Side-chain swaps in a minibinder against a Deinococcus barstar family protein

An arginine on a helix of the target, a barstar family protein from Deinococcus, marks the site studied here. Its charged side chain stands beside a small nonpolar patch formed by a leucine and an alanine. The binder is a helical miniprotein of 94 residues. Every structure and effect described here is a computed prediction, and binding has not been measured.

Target sequence: MMDFPHTDELPSGLQPAPAEPRLWAAGARLMFRELELQHVQDKDDLMQALGRDLTLPPHFGHNWDALYDVLSDPATARPEAIHLCHLEAFRTAHPKLAADLLDVLLDAQSERARSGVGLWLLT

Starting binder: VSERFRFLVAESEEEFGELIEEILRYLYEHYPESEEEAREELERLYERYLEAVEEAIQRGDQELFEKLYEEFLDLLMQLFDRFKEKYERRRRRR

A model of the two together, with the target as the first chain:
Amino acid sequence: MMDFPHTDELPSGLQPAPAEPRLWAAGARLMFRELELQHVQDKDDLMQALGRDLTLPPHFGHNWDALYDVLSDPATARPEAIHLCHLEAFRTAHPKLAADLLDVLLDAQSERARSGVGLWLLT
Amino acid sequence: VSERFRFLVAESEEEFGELIEEILRYLYEHYPESEEEAREELERLYERYLEAVEEAIQRGDQELFEKLYEEFLDLLMQLFDRFKEKYERRRRRR
């Protein structure tokens, strides 16, 4: 049975993806994106995947500060879930790159929690 | 209309298209007799969304777009719930 979140608190940290994450997010009235990490081999691959999979603006700067700015921008932020597909394999293959990515995602999540617009990170 | 606004609208159109296909996959697996009927209704609803958000683009009205997005998501999930209830009731009676 699919239960939708009722939350008085916005999310902090990574959480396990439910069996049907897109339906889960829709039931919770969250915008839903999937970031596919399976074929990412370096930072350039990762920035291309982020731009494509998260539908980032075409002038998005391919750097960590620009990523943080886009994800935490209060003018465009919405309640949103991002499913990090194949994250554990990615962390094993590219530990430094994965750590940098997660630092930015978790920082953006923390800022959105402070401003009242949740970011769910599903693994 | 700003570049960012156009990308938000395109993003929503892709998101809802993918959600509708996932709903139809769920209905096919659990209530296979329902899938064709549900597809017709969900596709009609999606076409109405596309038309409505085009008006928001033409007016440059991001607030209208945000309301349309929330209303469509709510309608879509309500419709999904109604399909599940309708077809689950039919299945039990058999």

At the start, binder E18 and E22, in the first helix, form salt bridges with the arginine, target R22, while binder L19 lies across target R22, L23 and A26. In the third helix, binder L73 and M77 cover target A26 and R29, and binder D74 pairs with that second arginine. Each trial applies swaps to the running best, initially this design, and is compared with it.

Trial 1 makes L19->H/I23->M/L73->R, and the modelled interface deteriorates. No reliable binding arrangement emerges. Both binder leucines had rested against target A26, whereas binder I23 only grazed target L23. Replacing the leucines with polar side chains plausibly spoils the nonpolar contact, although the three swaps cannot be separated.

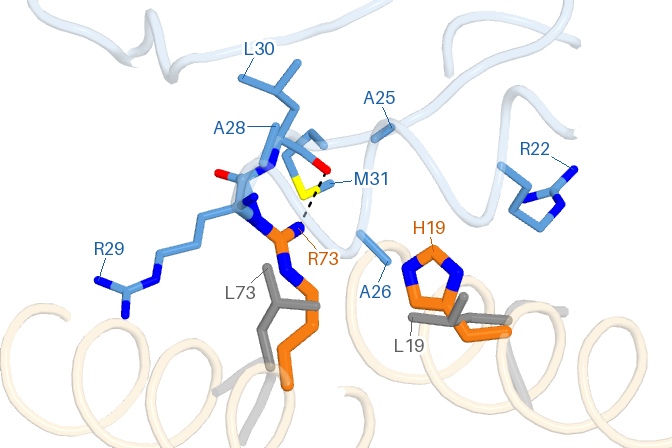
L73->R and L19->H near target R22, A26 and R29, with old side chains in gray, new ones in orange and target residues in blue. Each close-up shows one of several predicted models, with close polar atoms joined by dashes; a bond that most other predictions lack is treated as absent in the text.

In trial 2, E15->N is expected to enhance affinity greatly. The first-helix glutamate made only glancing contact with target R22, F32 and R33. The shorter, neutral asparagine forms a hydrogen bond with target R22, and binder M77 now also reaches target L23. A well-placed amide seems to suit this spot better than a loosely held charge. N15 enters the running best.

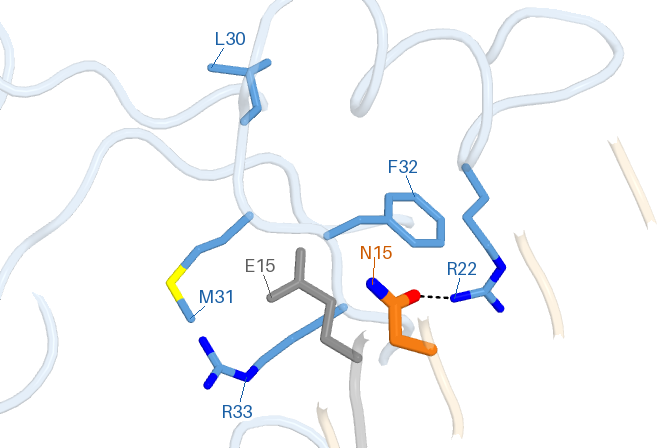
E15->N beside target R22, F32 and R33.

With F7->H/S12->F/L73->N in trial 3, the modelled interface deteriorates. Binder H7 and N73 form hydrogen bonds to the backbone of target T55 and A26, respectively, and binder F12 meets target M31 and R78, where serine had no lasting contact. However, the binder shifts, and its R4 lets go of the target loop from T55 to P57. The new contacts apparently do not repay what is lost.

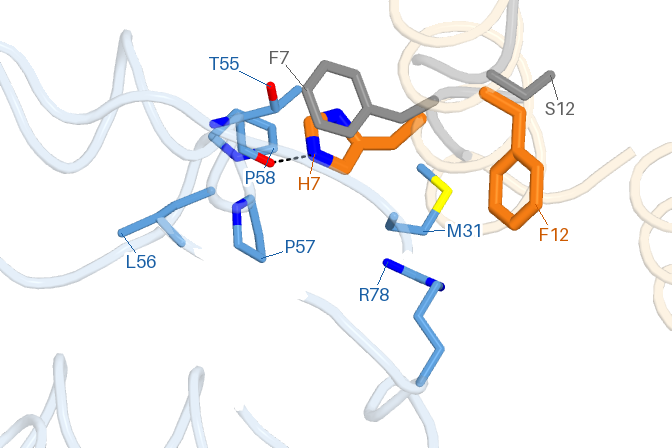
F7->H and S12->F near target M31, T55, P57 and R78, with the old binder laid onto the new pose.

Trial 4, M77->N, is expected to reduce affinity sharply. The methionine spread from the third helix over target F4, L23, A26 and R29, while asparagine offers just a hydrogen bond to the backbone of target A26. The binder moves, again detaching its R4 from the target loop. A short polar group is probably a poor substitute for a flexible nonpolar chain on this surface.

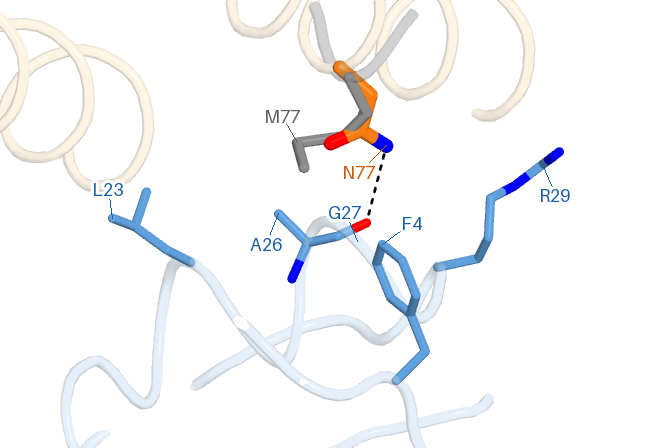
M77->N among target F4, L23, A26 and R29.

L73->N on its own, in trial 5, leaves the modelled interface about level. The asparagine still touches target A26 and bonds to its backbone, but gives up the leucine's contact with target R29, as does binder M77. The hydrogen bond may offset the lost packing in this setting. The running best keeps L73.

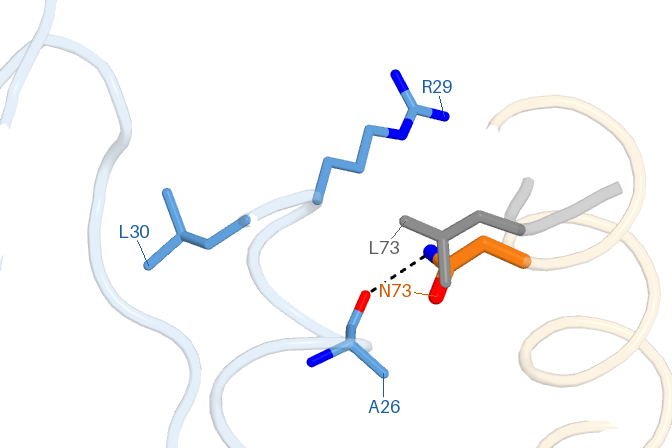
L73->N beside target A26 and R29.

Trial 6 combines L19->E/D74->Q/M77->S, and the modelled interface deteriorates severely. The binder finds no dependable position. These swaps remove both the nonpolar side chains that covered target L23 and A26 from opposite helices, along with the acid that paired with target R29. Any of these losses could contribute.

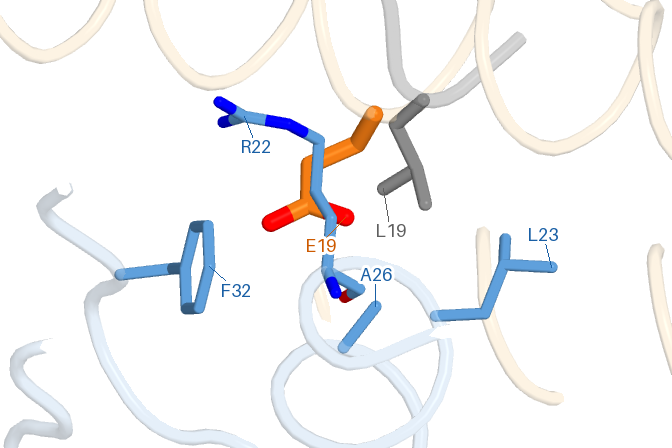
L19->E near target R22, L23, A26 and F32.

A large reduction in affinity is predicted for E22->N in trial 7. Binder E22 formed a salt bridge with target R22 and a hydrogen bond to the backbone of target L23. Asparagine merely rests against that leucine, and binder R4 loses its hold on the target loop. The glutamate's charge and reach appear to be worth more than the cost of sitting near the like-charged target E20.

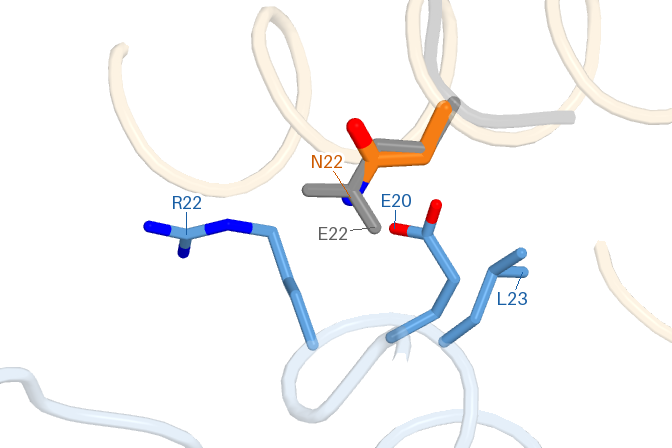
Binder E22->N beside target E20, R22 and L23.

In trial 8, E18->K improves the modelled interface. The first-helix glutamate had a salt bridge with target R22. Lysine still lies against that arginine but brings a like charge close to it, so the contacts do not explain the gain. The result does suggest that this particular salt bridge is dispensable, and K18 is carried forward.

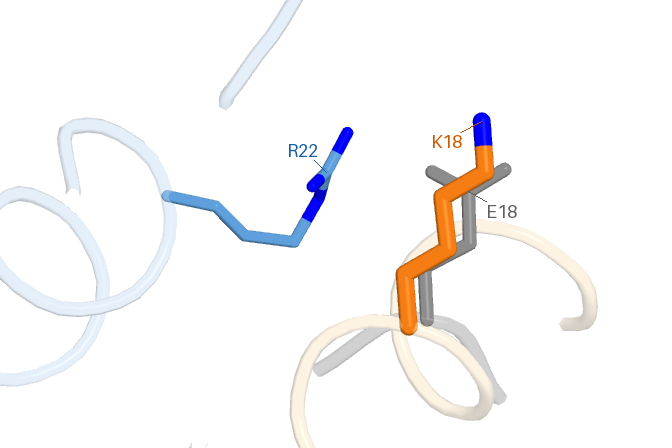
E18->K next to target R22.

Trial 9 introduces Y26->Q/E66->M/L73->R, which is expected to reduce affinity. Binder Q26 only brushes target M2, against which the tyrosine had rested. Binder M66 trades a salt bridge with target R78 for packing against it and target M31, while binder E70 takes up the ion pair. Binder R73 keeps the leucine's neighbours, target A26 and R29, and binder M77 slips off the latter. Which swap is responsible remains open.

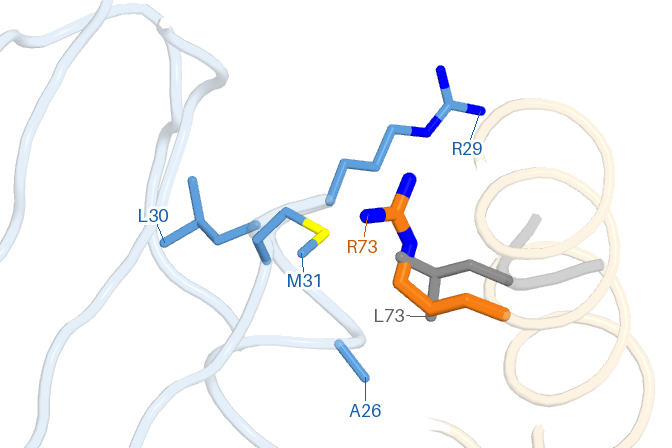
L73->R near target A26, R29 and M31.

The swap in trial 10 is K84->Y, and the modelled interface deteriorates markedly. The lysine, late in the third helix, had no persistent partner. Tyrosine reaches target M1, and binder M77 gains contact with target G27. These additions give no evident reason for the decline.

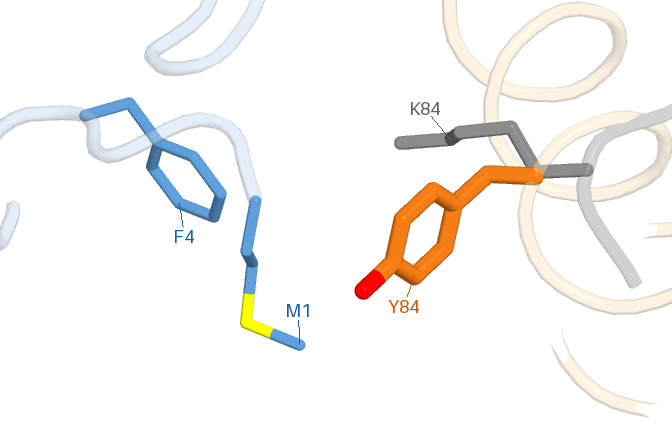
K84->Y near target M1 and F4.

Trial 11 applies E70->D/F80->M/R94->Q, and affinity is expected to rise. Binder D70 forms a salt bridge with target R78, where the glutamate had no stable contact. Binder M80 lies against target L23 as phenylalanine did, binder M77 adds target G27, and the binder's terminal residue stays clear of the target. The ion pair and a more adaptable side chain beside the leucine are both plausible causes, but neither is tested alone. All three swaps join the running best.

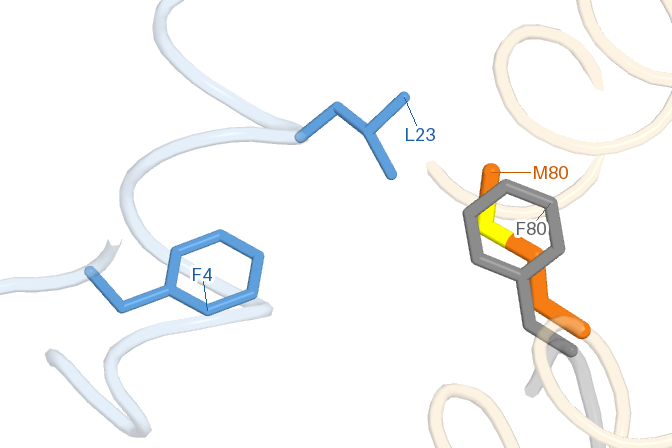
F80->M beside target F4 and L23.

For F7->H/K84->Y/R91->A, in trial 12, the modelled interface is essentially unchanged. Binder H7 skims target T55 just as phenylalanine did, and binder position 91 remains out of contact. Binder Y84 settles against target M2, where lysine had grazed target M1, while binder M77 loses target L23. The penalty of trial 10 is not apparent, perhaps because of the accompanying swaps or the altered background. None of these swaps is kept.

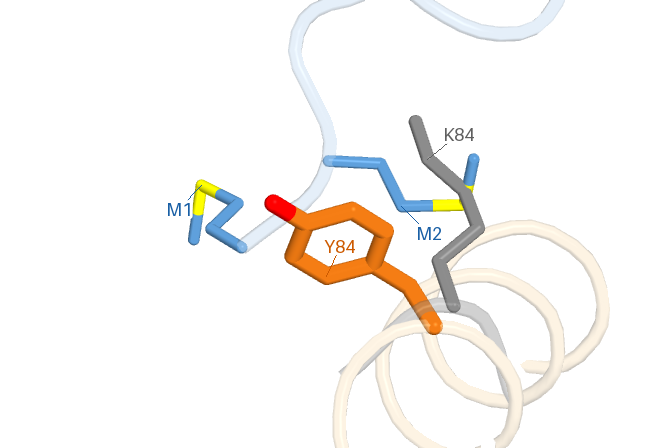
K84->Y near target M1 and M2.

E22->A, in trial 13, is expected to reduce affinity strongly. Alanine touches target L23 but can form neither the salt bridge with target R22 nor the hydrogen bond to the target backbone. Binder R4 also loses contact with target L56, P57 and P58. Together with the asparagine result, this suggests that the glutamate helps set the position of the whole first helix.

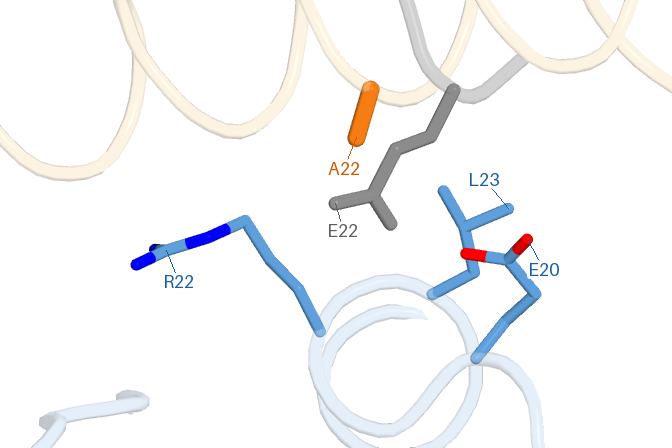
Binder E22->A beside target E20, R22 and L23.

Trial 14 makes E11->Y, and the modelled interface deteriorates substantially. From the first helix, the glutamate linked two parts of the target through a salt bridge with R33 and a hydrogen bond to T55. Tyrosine stays against target R33 and bonds to the backbone of target F32, but loses both original polar links. A compact acid seems better matched to this polar spot than a neutral ring.

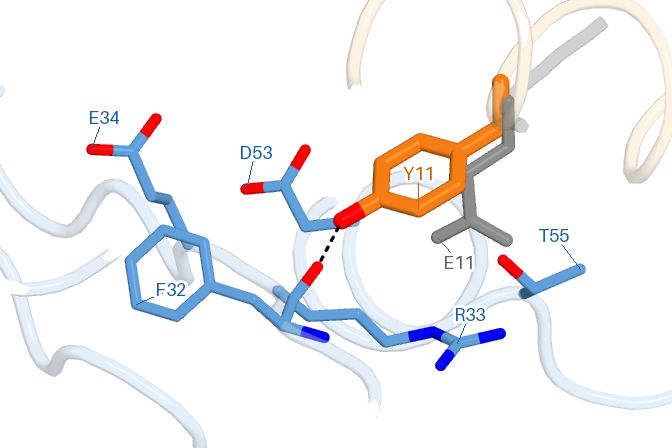
E11->Y among target F32, R33 and T55.

With K18->D/L19->I/Y69->R in trial 15, the modelled interface deteriorates so far that no trustworthy complex results. Binder K18 had lain against target R22, binder L19 across target R22, L23 and A26, and binder Y69 against target M31. Isoleucine is nonpolar but branches closer to the backbone than leucine, and arginine puts a charge beside the target methionine. Either could disturb the fit, as could the short aspartate.

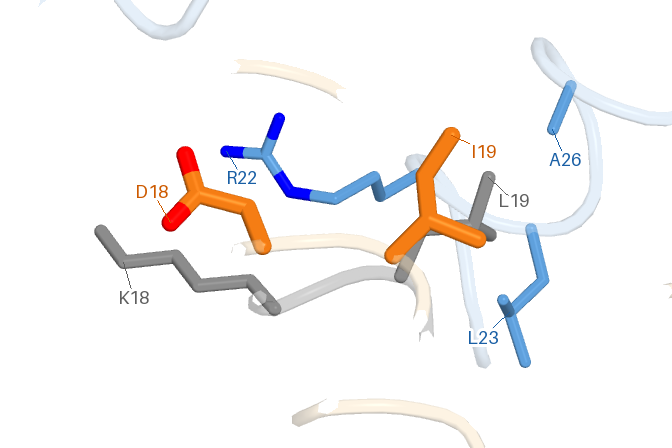
L19->I and K18->D near target R22, L23 and A26.

Trial 16 isolates L19->E, for which much lower affinity is predicted. The glutamate gains a salt bridge with target R22 and still touches target A26, but loses the leucine's contact with target L23. Binder R4 comes away from the target loop as well. Placing a charge on the nonpolar patch probably costs more than the ion pair returns.

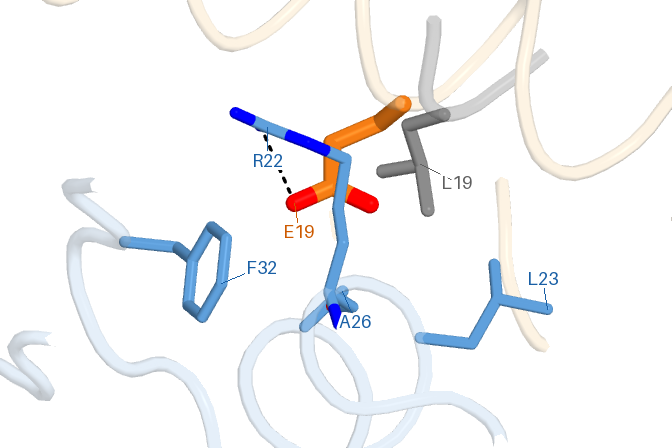
L19->E beside target R22, L23 and A26.

Trial 17 applies L73->N to the present running best, and the modelled interface deteriorates sharply. As in trial 5, asparagine bonds to the backbone of target A26, and binder residues 73 and 77 both lose target R29. Such similar contacts do not account for the different outcomes. The binder has since changed at positions 18, 70, 80 and 94, so tolerance of this swap may depend on the surrounding sequence.

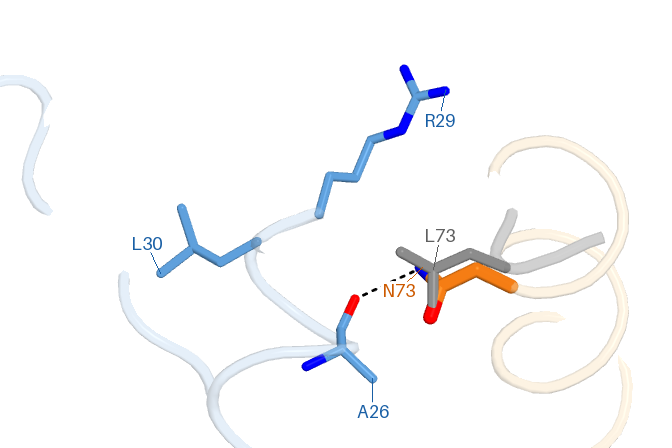
L73->N near target A26, R29 and L30.

F7->H alone, in trial 18, is expected to reduce affinity considerably. Histidine, near the start of the first helix, sits more closely against target T55 than phenylalanine did, which does not explain the loss. The same swap is part of the neutral combination in trial 12, a sign that effects here need not add up simply.

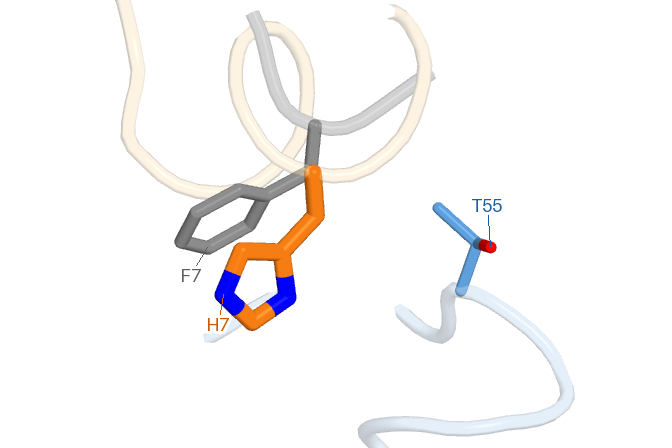
F7->H next to target T55.

In trial 19, K18->R makes no appreciable difference to the modelled interface. Like lysine, arginine lies along target R22 with its positive charge nearby. Either long basic side chain seems acceptable at this position, and the running best retains K18.

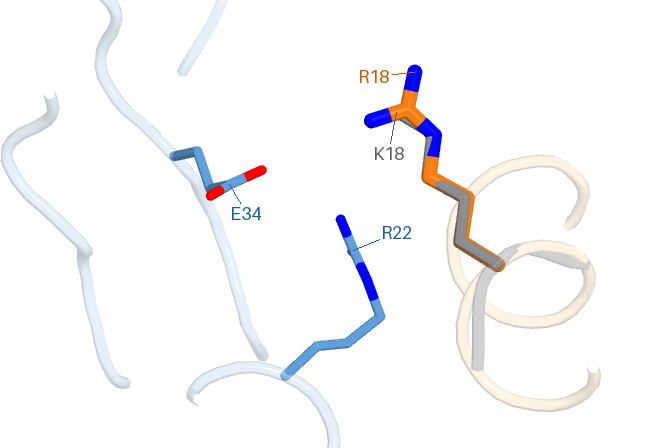
K18->R near target R22 and E34.

The best design overall comes from trial 11 and carries E15->N/E18->K/E70->D/F80->M/R94->Q. Its interface is modelled with confidence, and its predicted affinity is far greater than that of the starting binder.

Final binder: VSERFRFLVAESEENFGKLIEEILRYLYEHYPESEEEAREELERLYERYLEAVEEAIQRGDQELFEKLYDEFLDLLMQLMDRFKEKYERRRRRQ

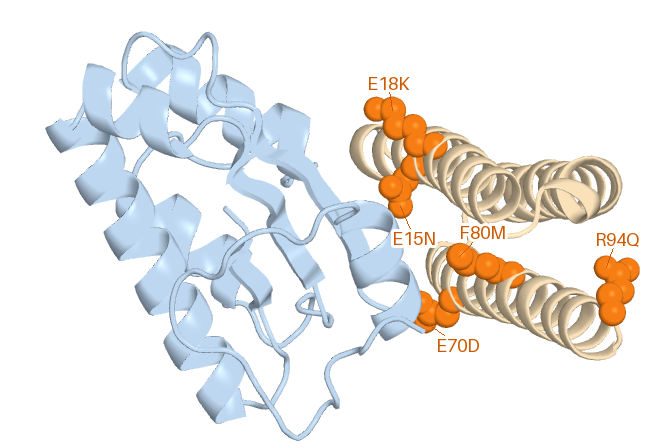
The whole final complex, with the target in pale blue, the binder in pale orange and side chains that differ from the start as orange spheres.

Against this target, the predictions favor a nonpolar center with precisely placed polar groups around it. Binder L19 and M77 cover target L23 and A26, supported by leucine at binder position 73 and methionine at 80. Target R22 is best met by glutamate at binder position 22 and asparagine at 15, with lysine or arginine preferred to glutamate at 18. Binder position 11 favors an acid that reaches target R33 and T55. Binder D74 and D70 pair with target R29 and R78, binder Y69 rests on target M31, and binder R4 holds the target loop from T55 to P58, although none of these is tested by a single swap.

The predictions disfavor polar replacements at binder positions 19 and 77, even when they add a salt bridge or hydrogen bond, and the loss of glutamate at 11 or 22. Asparagine at 73, histidine at 7 and tyrosine at 84 are also best avoided, since each is tolerated in one setting but is expected to reduce affinity sharply in another.